The starting design was an 84-residue helical minibinder, modelled against nucleoredoxin-like 2 from Amniota. All structures and binding outcomes here were computed, and none was measured.

Target sequence: MVDVLAGRRLMTREGASVEAEAALQNKVVALYFAAAGCALSRDFTPLLCDFYAALRPAPFEVVFVSADCSAQEMRDFMREQHGAWLALPFHDPCRHELKQRYNVTTTPKLVIVKQNGEVITHKGRKQIRERGLACFQSWVQAADIFQNFSG

Starting design: SSMSRRIREFLEPLERVFRIRQKIRKATRPEEALKLLEELIRIVRRMKEKAEDEELKEFAEELEREFERMYRRVERERRRRERQ

Predicted structure:
Amino acid sequence: MVDVLAGRRLMTREGASVEAEAALQNKVVALYFAAAGCALSRDFTPLLCDFYAALRPAPFEVVFVSADCSAQEMRDFMREQHGAWLALPFHDPCRHELKQRYNVTTTPKLVIVKQNGEVITHKGRKQIRERGLACFQSWVQAADIFQNFSG
Amino acid sequence: SSMSRRIREFLEPLERVFRIRQKIRKATRPEEALKLLEELIRIVRRMKEKAEDEELKEFAEELEREFERMYRRVERERRRRERQ
């Protein structure tokens, strides 16, 4: 995932630009495919917000990959409902490349990936709903991000 | 990372915060939300007291301020409805 986004810039909810590699380095990354026009996306977004907020000090980042029909719709969705995570800019063609690479055909979808872009799970939404914060520990272990000495 | 090890100690109280936030989103009466916010505030104050890591302590303090702001907002809404 860092490799797939290498050299690209992400945006904050407030519209600031950050380098993807620096922002995502050494973190478990969740690719959040969603759209404001999708009722299931709007239902899931608050759950993801609360999950993200609870894990703020942890090495976890969300990258929103918009399936919205316009940049305005994407911006409104982010402003009104999103947590303080990152997004691919609406006009970045990587939006479509990631959808294709991870075989995302419906929204919402939360794909958890390693630093090299390999999938940890396609079922992040289900795991958060069913297991809460415990699923993050499983993701960290699968991501091979530095050993936890207390184990 | 060492941060993932440090946060493990607080996963139980943070799971409770996560679930209570969800309940507050579904609350339909201000009194219900206020009760839930009081519980959130108690949880994060205990985290703040027990945190040995400065970053986790700062995090608990930020959560406390957020929940206190939410409490004040909901209390104003409750008062407004009582005047109607």
């Amino acid at each position: 995932m860092v490799d797939v986004l290498a050299g690209r810039r992400l945006m904050t909810r407030e519209g600031a630009s950050v380098e993807a590699e620096a922002a995502l380095q050494n973190k478990v990354v969740a690719l959040y495919f969603a759209a404001a026009g999708c009722a299931l996306s709007r239902d899931f977004t608050p759950l993801l917000c609360d999950f993200y907020a609870a894990l703020r000090p942890a090495p976890f980042e969300v990258v929103f990959v918009s399936a919205d029909c316009s940049a305005q719709e994407m911006r409104d969705f982010m402003r009104e409902q999103h947590g303080a995570w990152l997004a691919l800019p609406f006009h970045d063609p990587c939006r479509h490349e990631l959808k294709q690479r991870y075989n995302v055909t419906t929204t919402p979808k939360l794909v958890i990936v390693k630093q090299n872009g390999e999938v940890i799970t396609h079922k992040g939404r289900k795991q958060i709903r069913e297991r809460g914060l415990a699923c993050f520990q499983s993701w960290v272990q699968a991501a091979d991000i530095f050993q936890n000495f207390s184990g | 990372s060492s941060m993932s090890r440090r946060i493990r100690e607080f996963l139980e109280p943070l799971e409770r915060v996560f679930r209570i936030r969800q309940k507050i989103r579904k609350a339909t009466r201000p009194e219900e939300a206020l009760k839930l916010l009081e519980e959130l505030i108690r949880i994060v104050r205990r985290m703040k007291e027990k945190a040995e890591d400065e970053e986790l302590k700062e995090f608990a303090e930020e959560l406390e301020r957020e929940f206190e702001r939410m409490y004040r907002r909901v209390e104003r809404e409750r008062r407004r409805r009582e005047r109607q």

The binder's first helix lay across the target. Its Ile7 packed on target Pro57 and Ala58, Leu11 packed on Leu133 and Gln137, and Glu15 hydrogen-bonded to the Leu133 backbone. Binder Phe18 sat against target Leu47, Asp50, Phe51 and Gly132, while binder Arg21, Gln22 and Arg25 clustered around Asp50. From the third helix, Leu56 and Phe59 met the target's Pro57 loop, and Glu62 formed a salt bridge with target Arg56.

Each design below was made by editing the best binder so far, called the working design.

## Design 1

The binder bearing arginine 5 to alanine, phenylalanine 59 to tyrosine and glutamate 62 to aspartate was predicted to bind less well than the working design. Tyr59 hydrogen-bonded to the backbone of target Ala53 and Ala54 but stopped packing on Ala54. Asp62 kept the salt bridge, and Ala5 lost only a marginal contact. Burying a hydroxyl may have cost more than it returned, but no edit was isolated.

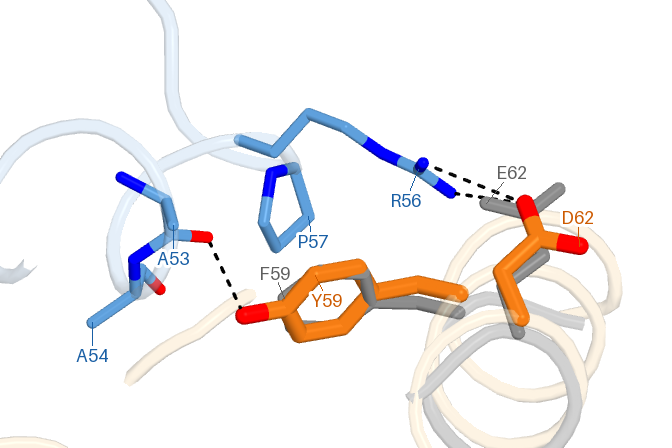
Phenylalanine 59 to tyrosine and glutamate 62 to aspartate (old side chains gray, new orange), with target Ala53, Ala54, Arg56 and Pro57 in blue. Here and below, any dashes link polar atoms that lie close in one sampled model; some don't hold up in repeat predictions, and the text doesn't count them.

## Design 2

With arginine 8 to tyrosine, leucine 14 to isoleucine and glutamine 22 to arginine, predicted affinity fell sharply. No reliable complex emerged. Arg8 and Leu14 had only grazed the target, whereas Gln22 had packed on target Leu47 and hydrogen-bonded to Asp50, making its replacement a plausible but unproven cause.

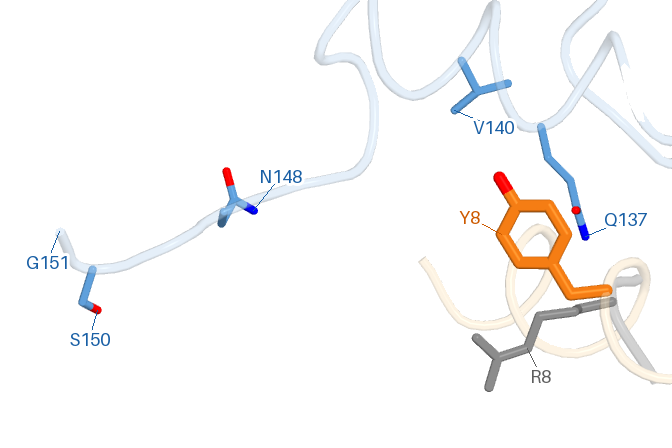
Arginine 8 to tyrosine, near target Gln137, Val140 and Asn148.

## Design 3

What glutamate 15 to leucine produced was much weaker predicted binding. The binder could not be placed with confidence. Leucine cannot make the side-chain hydrogen bond that Glu15 made to the target's Leu133 backbone, suggesting that this bond anchored the helix.

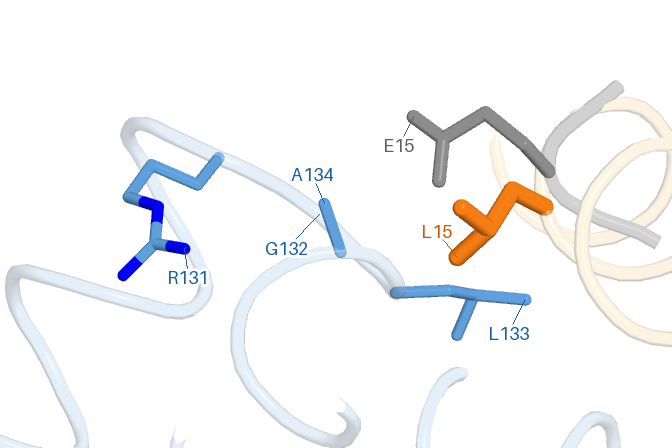
Glutamate 15 to leucine, laid onto the earlier pose beside target Gly132 and Leu133.

## Design 4

Leucine 14 to phenylalanine, phenylalanine 18 to tyrosine and arginine 25 to alanine sent predicted binding far down. The binding position became uncertain. Alanine could not keep Arg25's salt bridge to target Asp50, and Tyr18 brought a hydroxyl to a largely nonpolar site. The effects could not be separated.

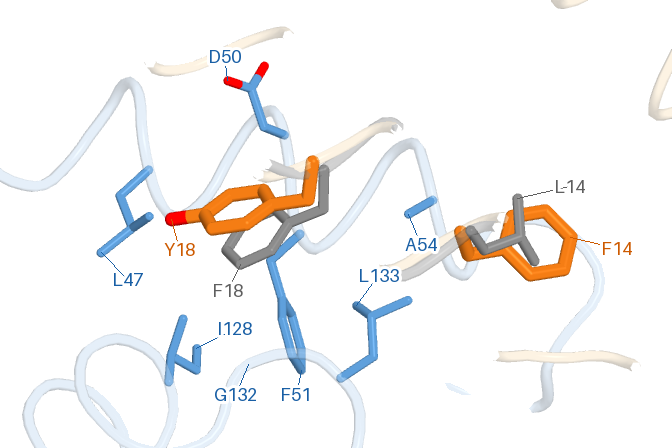
Phenylalanine 18 to tyrosine and leucine 14 to phenylalanine, laid onto the earlier pose near target Leu47, Phe51, Ala54 and Leu133.

## Design 5

The binder bearing glutamate 15 to methionine, phenylalanine 18 to methionine and phenylalanine 59 to alanine was predicted to bind far worse. It found no dependable placement. The edits removed the group that bonded to target Leu133 and both aromatic rings that packed at the interface.

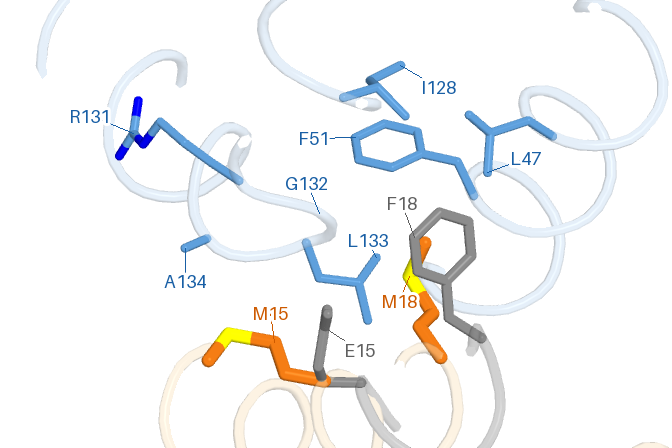
Phenylalanine 18 and glutamate 15, each to methionine, near target Leu47, Phe51 and Leu133.

## Design 6

With arginine 8 to histidine, phenylalanine 18 to asparagine and phenylalanine 59 to isoleucine, computed affinity dropped steeply. No credible complex formed. The rings against target Phe51 and Pro57 were again removed together, leaving each edit's share unknown.

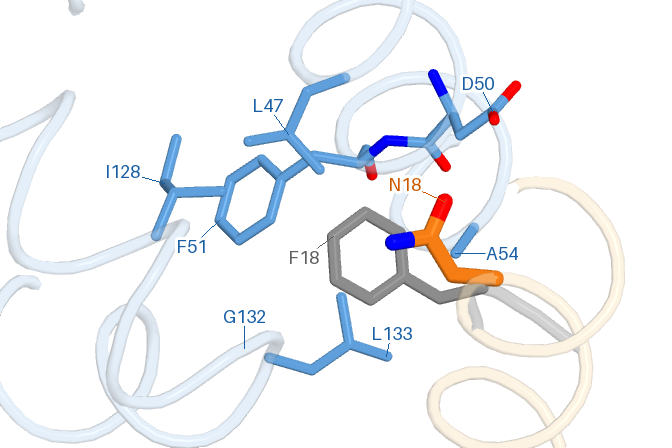
Phenylalanine 18 to asparagine, laid onto the earlier pose beside target Leu47, Asp50 and Phe51.

## Design 7

Phenylalanine 18 to asparagine alone produced much weaker predicted binding. This edit sufficed to leave the complex uncertain. A small polar amide was probably a poor substitute for a ring packed against target Leu47, Phe51 and Gly132.

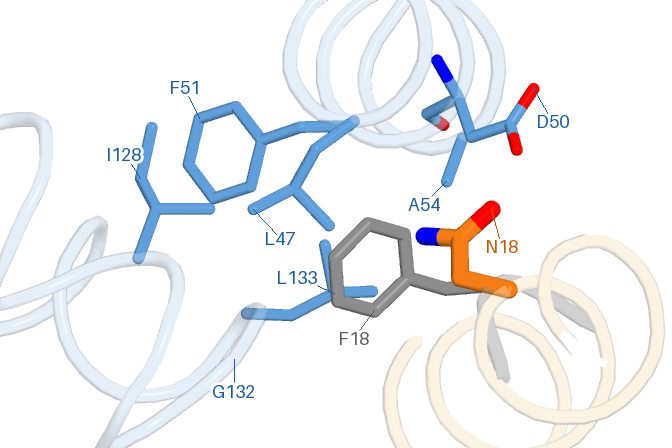
Phenylalanine 18 to asparagine, laid onto the earlier pose near target Leu47, Phe51 and Gly132.

## Design 8

Phenylalanine 18 to leucine put predicted binding far below that of the working design. The binder again lacked a reliable placement. Since leucine is also hydrophobic, the site apparently required the size and flat shape of the ring.

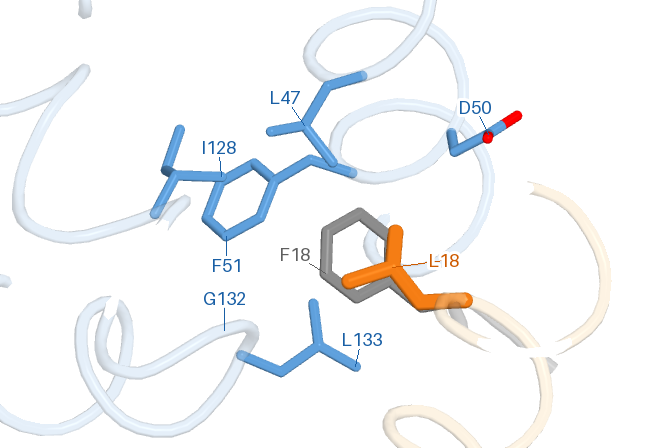
Phenylalanine 18 to leucine, beside target Leu47, Phe51 and Leu133.

## Design 9

The binder bearing arginine 25 to glutamate was predicted to bind far more weakly. Its position was unresolved. Arg25 had packed on target Pro46 and paired with Asp50, and glutamate would replace that attraction with repulsion between like charges.

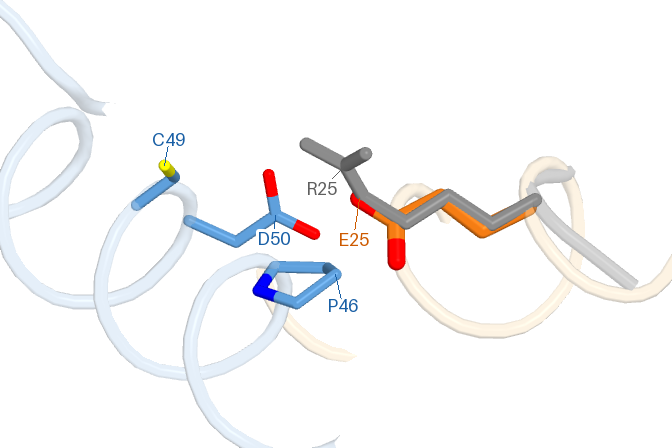
Arginine 25 to glutamate, laid onto the earlier pose near target Pro46, Cys49 and Asp50.

## Design 10

With phenylalanine 59 to valine, predicted affinity fell sharply. Val59 still packed on target Pro57 but lost Ala54 and Arg56, probably because it was too short to span them. New packing between binder Ser4 and target Phe146 did not compensate.

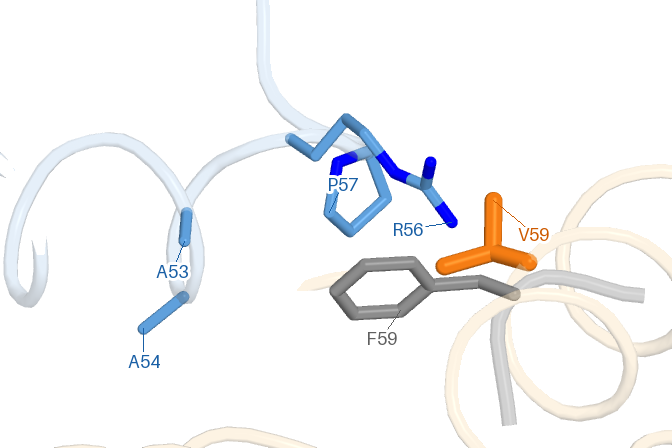
Phenylalanine 59 to valine, beside target Ala54, Arg56 and Pro57.

## Design 11

Methionine 3 to isoleucine, phenylalanine 18 to leucine and phenylalanine 59 to tryptophan produced much weaker modelled binding. No trustworthy complex emerged. Leu18 had done the same alone, so little could be inferred about Ile3 or Trp59.

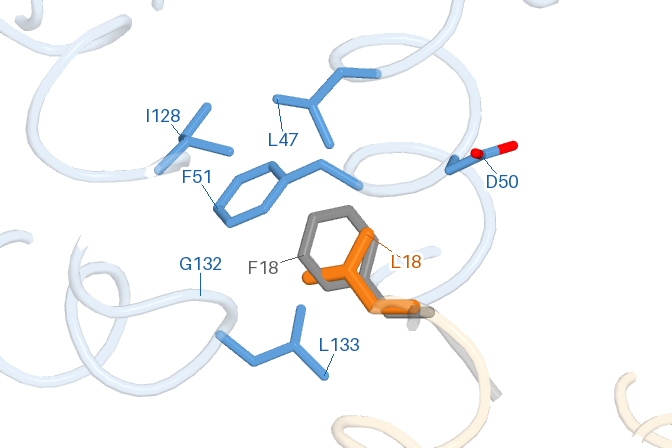
Phenylalanine 18 to leucine, near target Leu47, Asp50 and Phe51.

## Design 12

Arginine 25 to tryptophan sent predicted binding far down. The binder could not be placed reliably. Tryptophan offered surface for packing on target Pro46 but no charge for Asp50, suggesting that the salt bridge was what mattered.

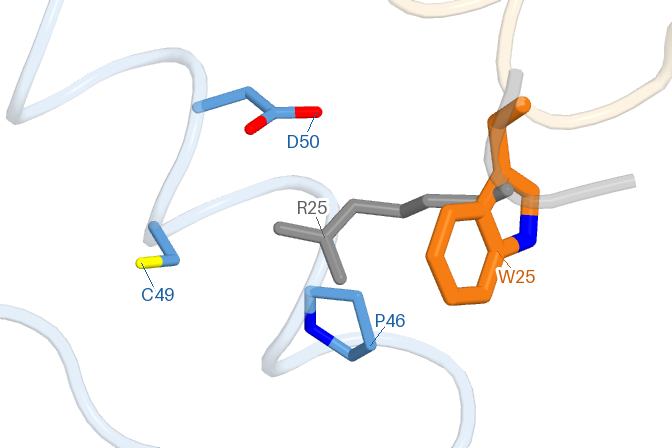
Arginine 25 to tryptophan, beside target Pro46, Cys49 and Asp50.

## Design 13

The binder bearing glutamate 15 to aspartate, glutamate 55 to tyrosine and phenylalanine 59 to tyrosine was predicted to bind less well. Asp15 kept the bond to target Leu133, which may explain why the loss was milder than with nonpolar replacements. Tyr55 packed on target Pro57, while Tyr59 bonded to the Ala53 backbone and again lost Ala54 packing. The contacts did not single out a cause.

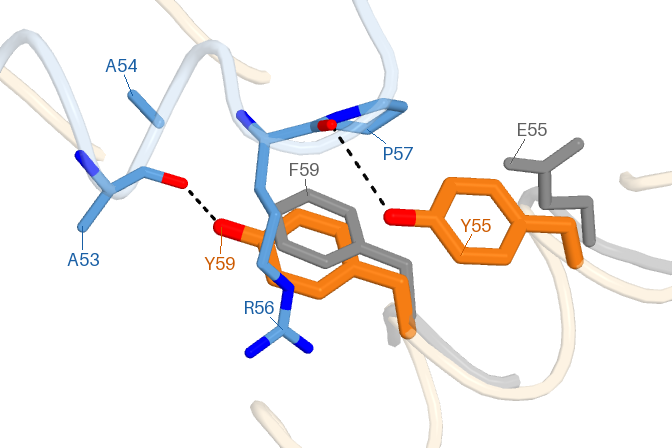
Phenylalanine 59 and glutamate 55, each to tyrosine, near target Ala53, Ala54 and Pro57.

## Design 14

With serine 1 to valine, serine 4 to methionine and glutamate 15 to valine, expected affinity dropped steeply. Val1 made no lasting contact, and Met4 packed on target Val140 and Phe146. Val15 packed on Leu133 without the hydrogen bond, the likeliest cause. The binder shifted, bringing its Met3 and Ile7 onto target Phe146 while Arg21 stopped packing on Asp50.

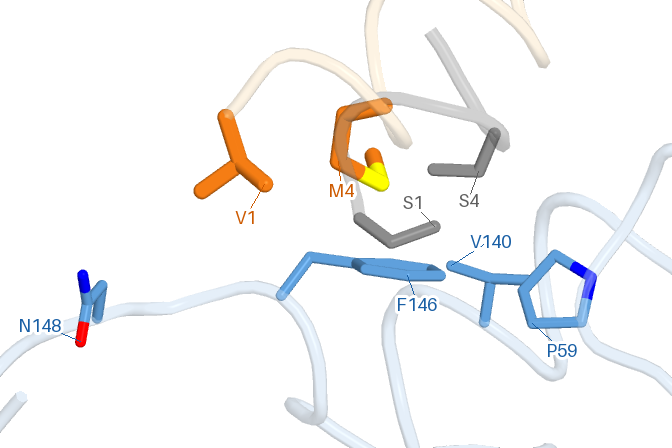
Serine 4 to methionine and serine 1 to valine, near target Pro59, Val140 and Phe146.

## Design 15

Arginine 5 to glutamine, leucine 11 to glutamate and phenylalanine 59 to methionine produced much weaker predicted binding. The complex was uncertain. Glu11 put a charge where leucine had packed on target Leu133, and Met59 lacked the ring that had spanned Ala54 to Pro57. Either could have contributed.

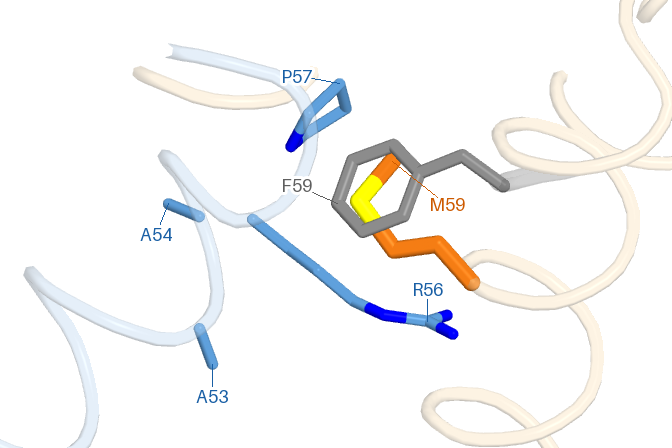
Phenylalanine 59 to methionine, beside target Ala54, Arg56 and Pro57.

## Design 16

Serine 4 to tyrosine moved predicted binding up. Ser4 had only brushed target Pro59 and Val140, whereas Tyr4 packed on both and on Phe136 and Gln137. The ring apparently covered an underused, largely hydrophobic patch. This became the working design.

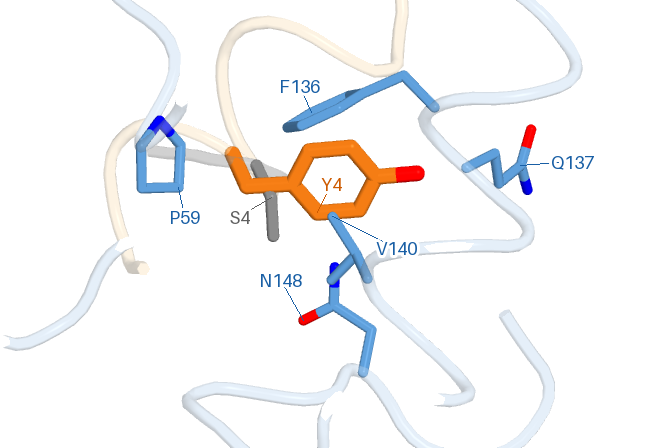
Serine 4 to tyrosine, among target Pro59, Phe136, Gln137 and Val140.

## Design 17

The binder bearing arginine 5 to valine, arginine 19 to glutamate and arginine 25 to tyrosine was predicted to bind far worse than the Tyr4 working design. It had no dependable placement. Arg5 and Arg19 had been peripheral, so losing Arg25's salt bridge to target Asp50 was the most plausible cause.

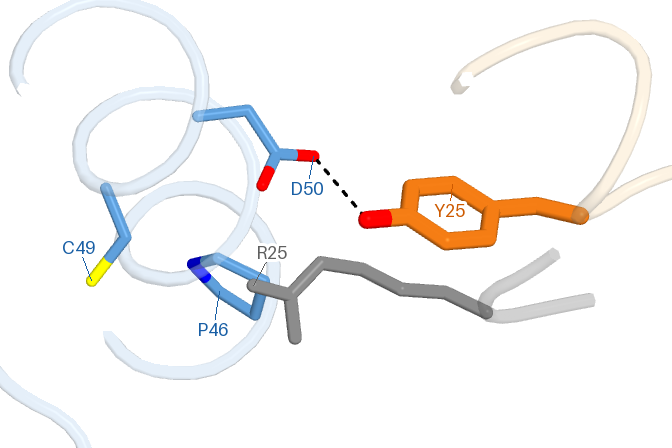
Arginine 25 to tyrosine, near target Pro46, Cys49 and Asp50.

## Design 18

With leucine 14 to methionine, arginine 19 to lysine and arginine 21 to threonine, predicted affinity fell. Met14 packed on target Ala54, but Lys19 made no stable contact and Thr21 scarcely reached Asp50. The binder shifted and gained packing on target Phe146 and Leu55, while its Tyr4 left Phe136 and its Met3 and Ile7 left Pro57. These losses may have outweighed the gains.

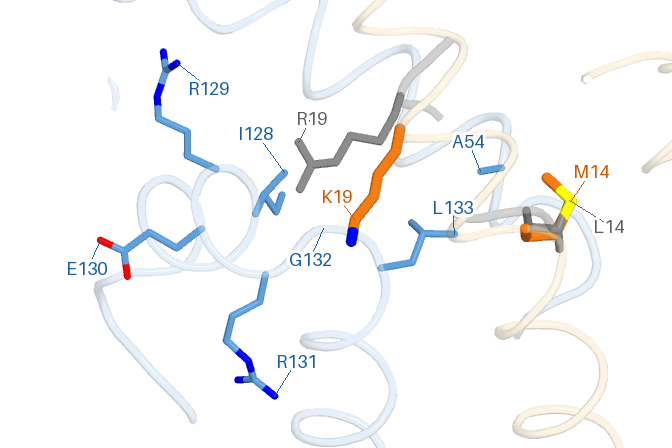
Leucine 14 to methionine and arginine 19 to lysine, near target Ala54, Arg131 and Leu133.

## Design 19

Serine 2 to threonine, isoleucine 7 to leucine and arginine 8 to methionine produced tighter predicted binding. Leu7 packed on target Pro57 and Ala58, where Ile7 in the working design had packed only on Pro57. Met8 packed on Gln137, which Arg8 had only grazed, and binder Phe18 gained contact with target Leu133. Thr2 made no lasting contact. Closer nonpolar packing probably helped, although no edit was isolated. All three were kept.

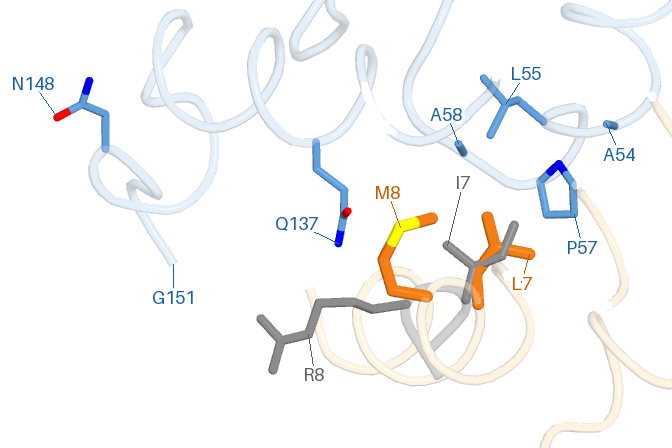
Isoleucine 7 to leucine and arginine 8 to methionine, near target Pro57, Ala58 and Gln137.

## What the target favors

Design 19 was the best overall, carrying Thr2, Tyr4, Leu7 and Met8. It was predicted to bind better than the starting design, with a confidently modelled interface.

Final design: STMYRRLMEFLEPLERVFRIRQKIRKATRPEEALKLLEELIRIVRRMKEKAEDEELKEFAEELEREFERMYRRVERERRRRERQ

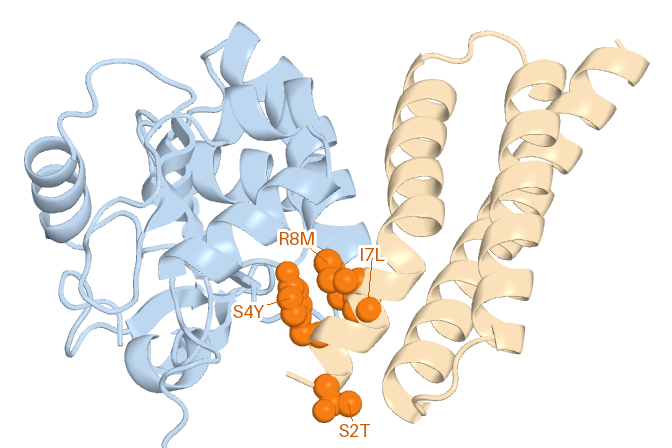
The final complex, with the target pale blue, the binder pale orange and the side chains that differ from the start as orange spheres.

The predictions favored keeping four binder anchors: a carboxylate at 15 for the target's Leu133 backbone, phenylalanine at 18 against Leu47 and Phe51, arginine at 25 for Asp50, and phenylalanine at 59 across Ala54, Arg56 and Pro57. Binder Leu11, Arg21, Gln22 and Glu62 supported these, although they were edited only in combination.

Predicted gains came from the start of the first helix. Tyrosine at 4 suited the patch around target Pro59, Phe136 and Val140, with Leu7 and Met8 less certainly helping nearby. The predictions disfavored nonpolar residues at 15, smaller side chains at 18 or 59, and loss of the positive charge at 25. No design with tyrosine at 59 was predicted to bind better, despite its added hydrogen bonding.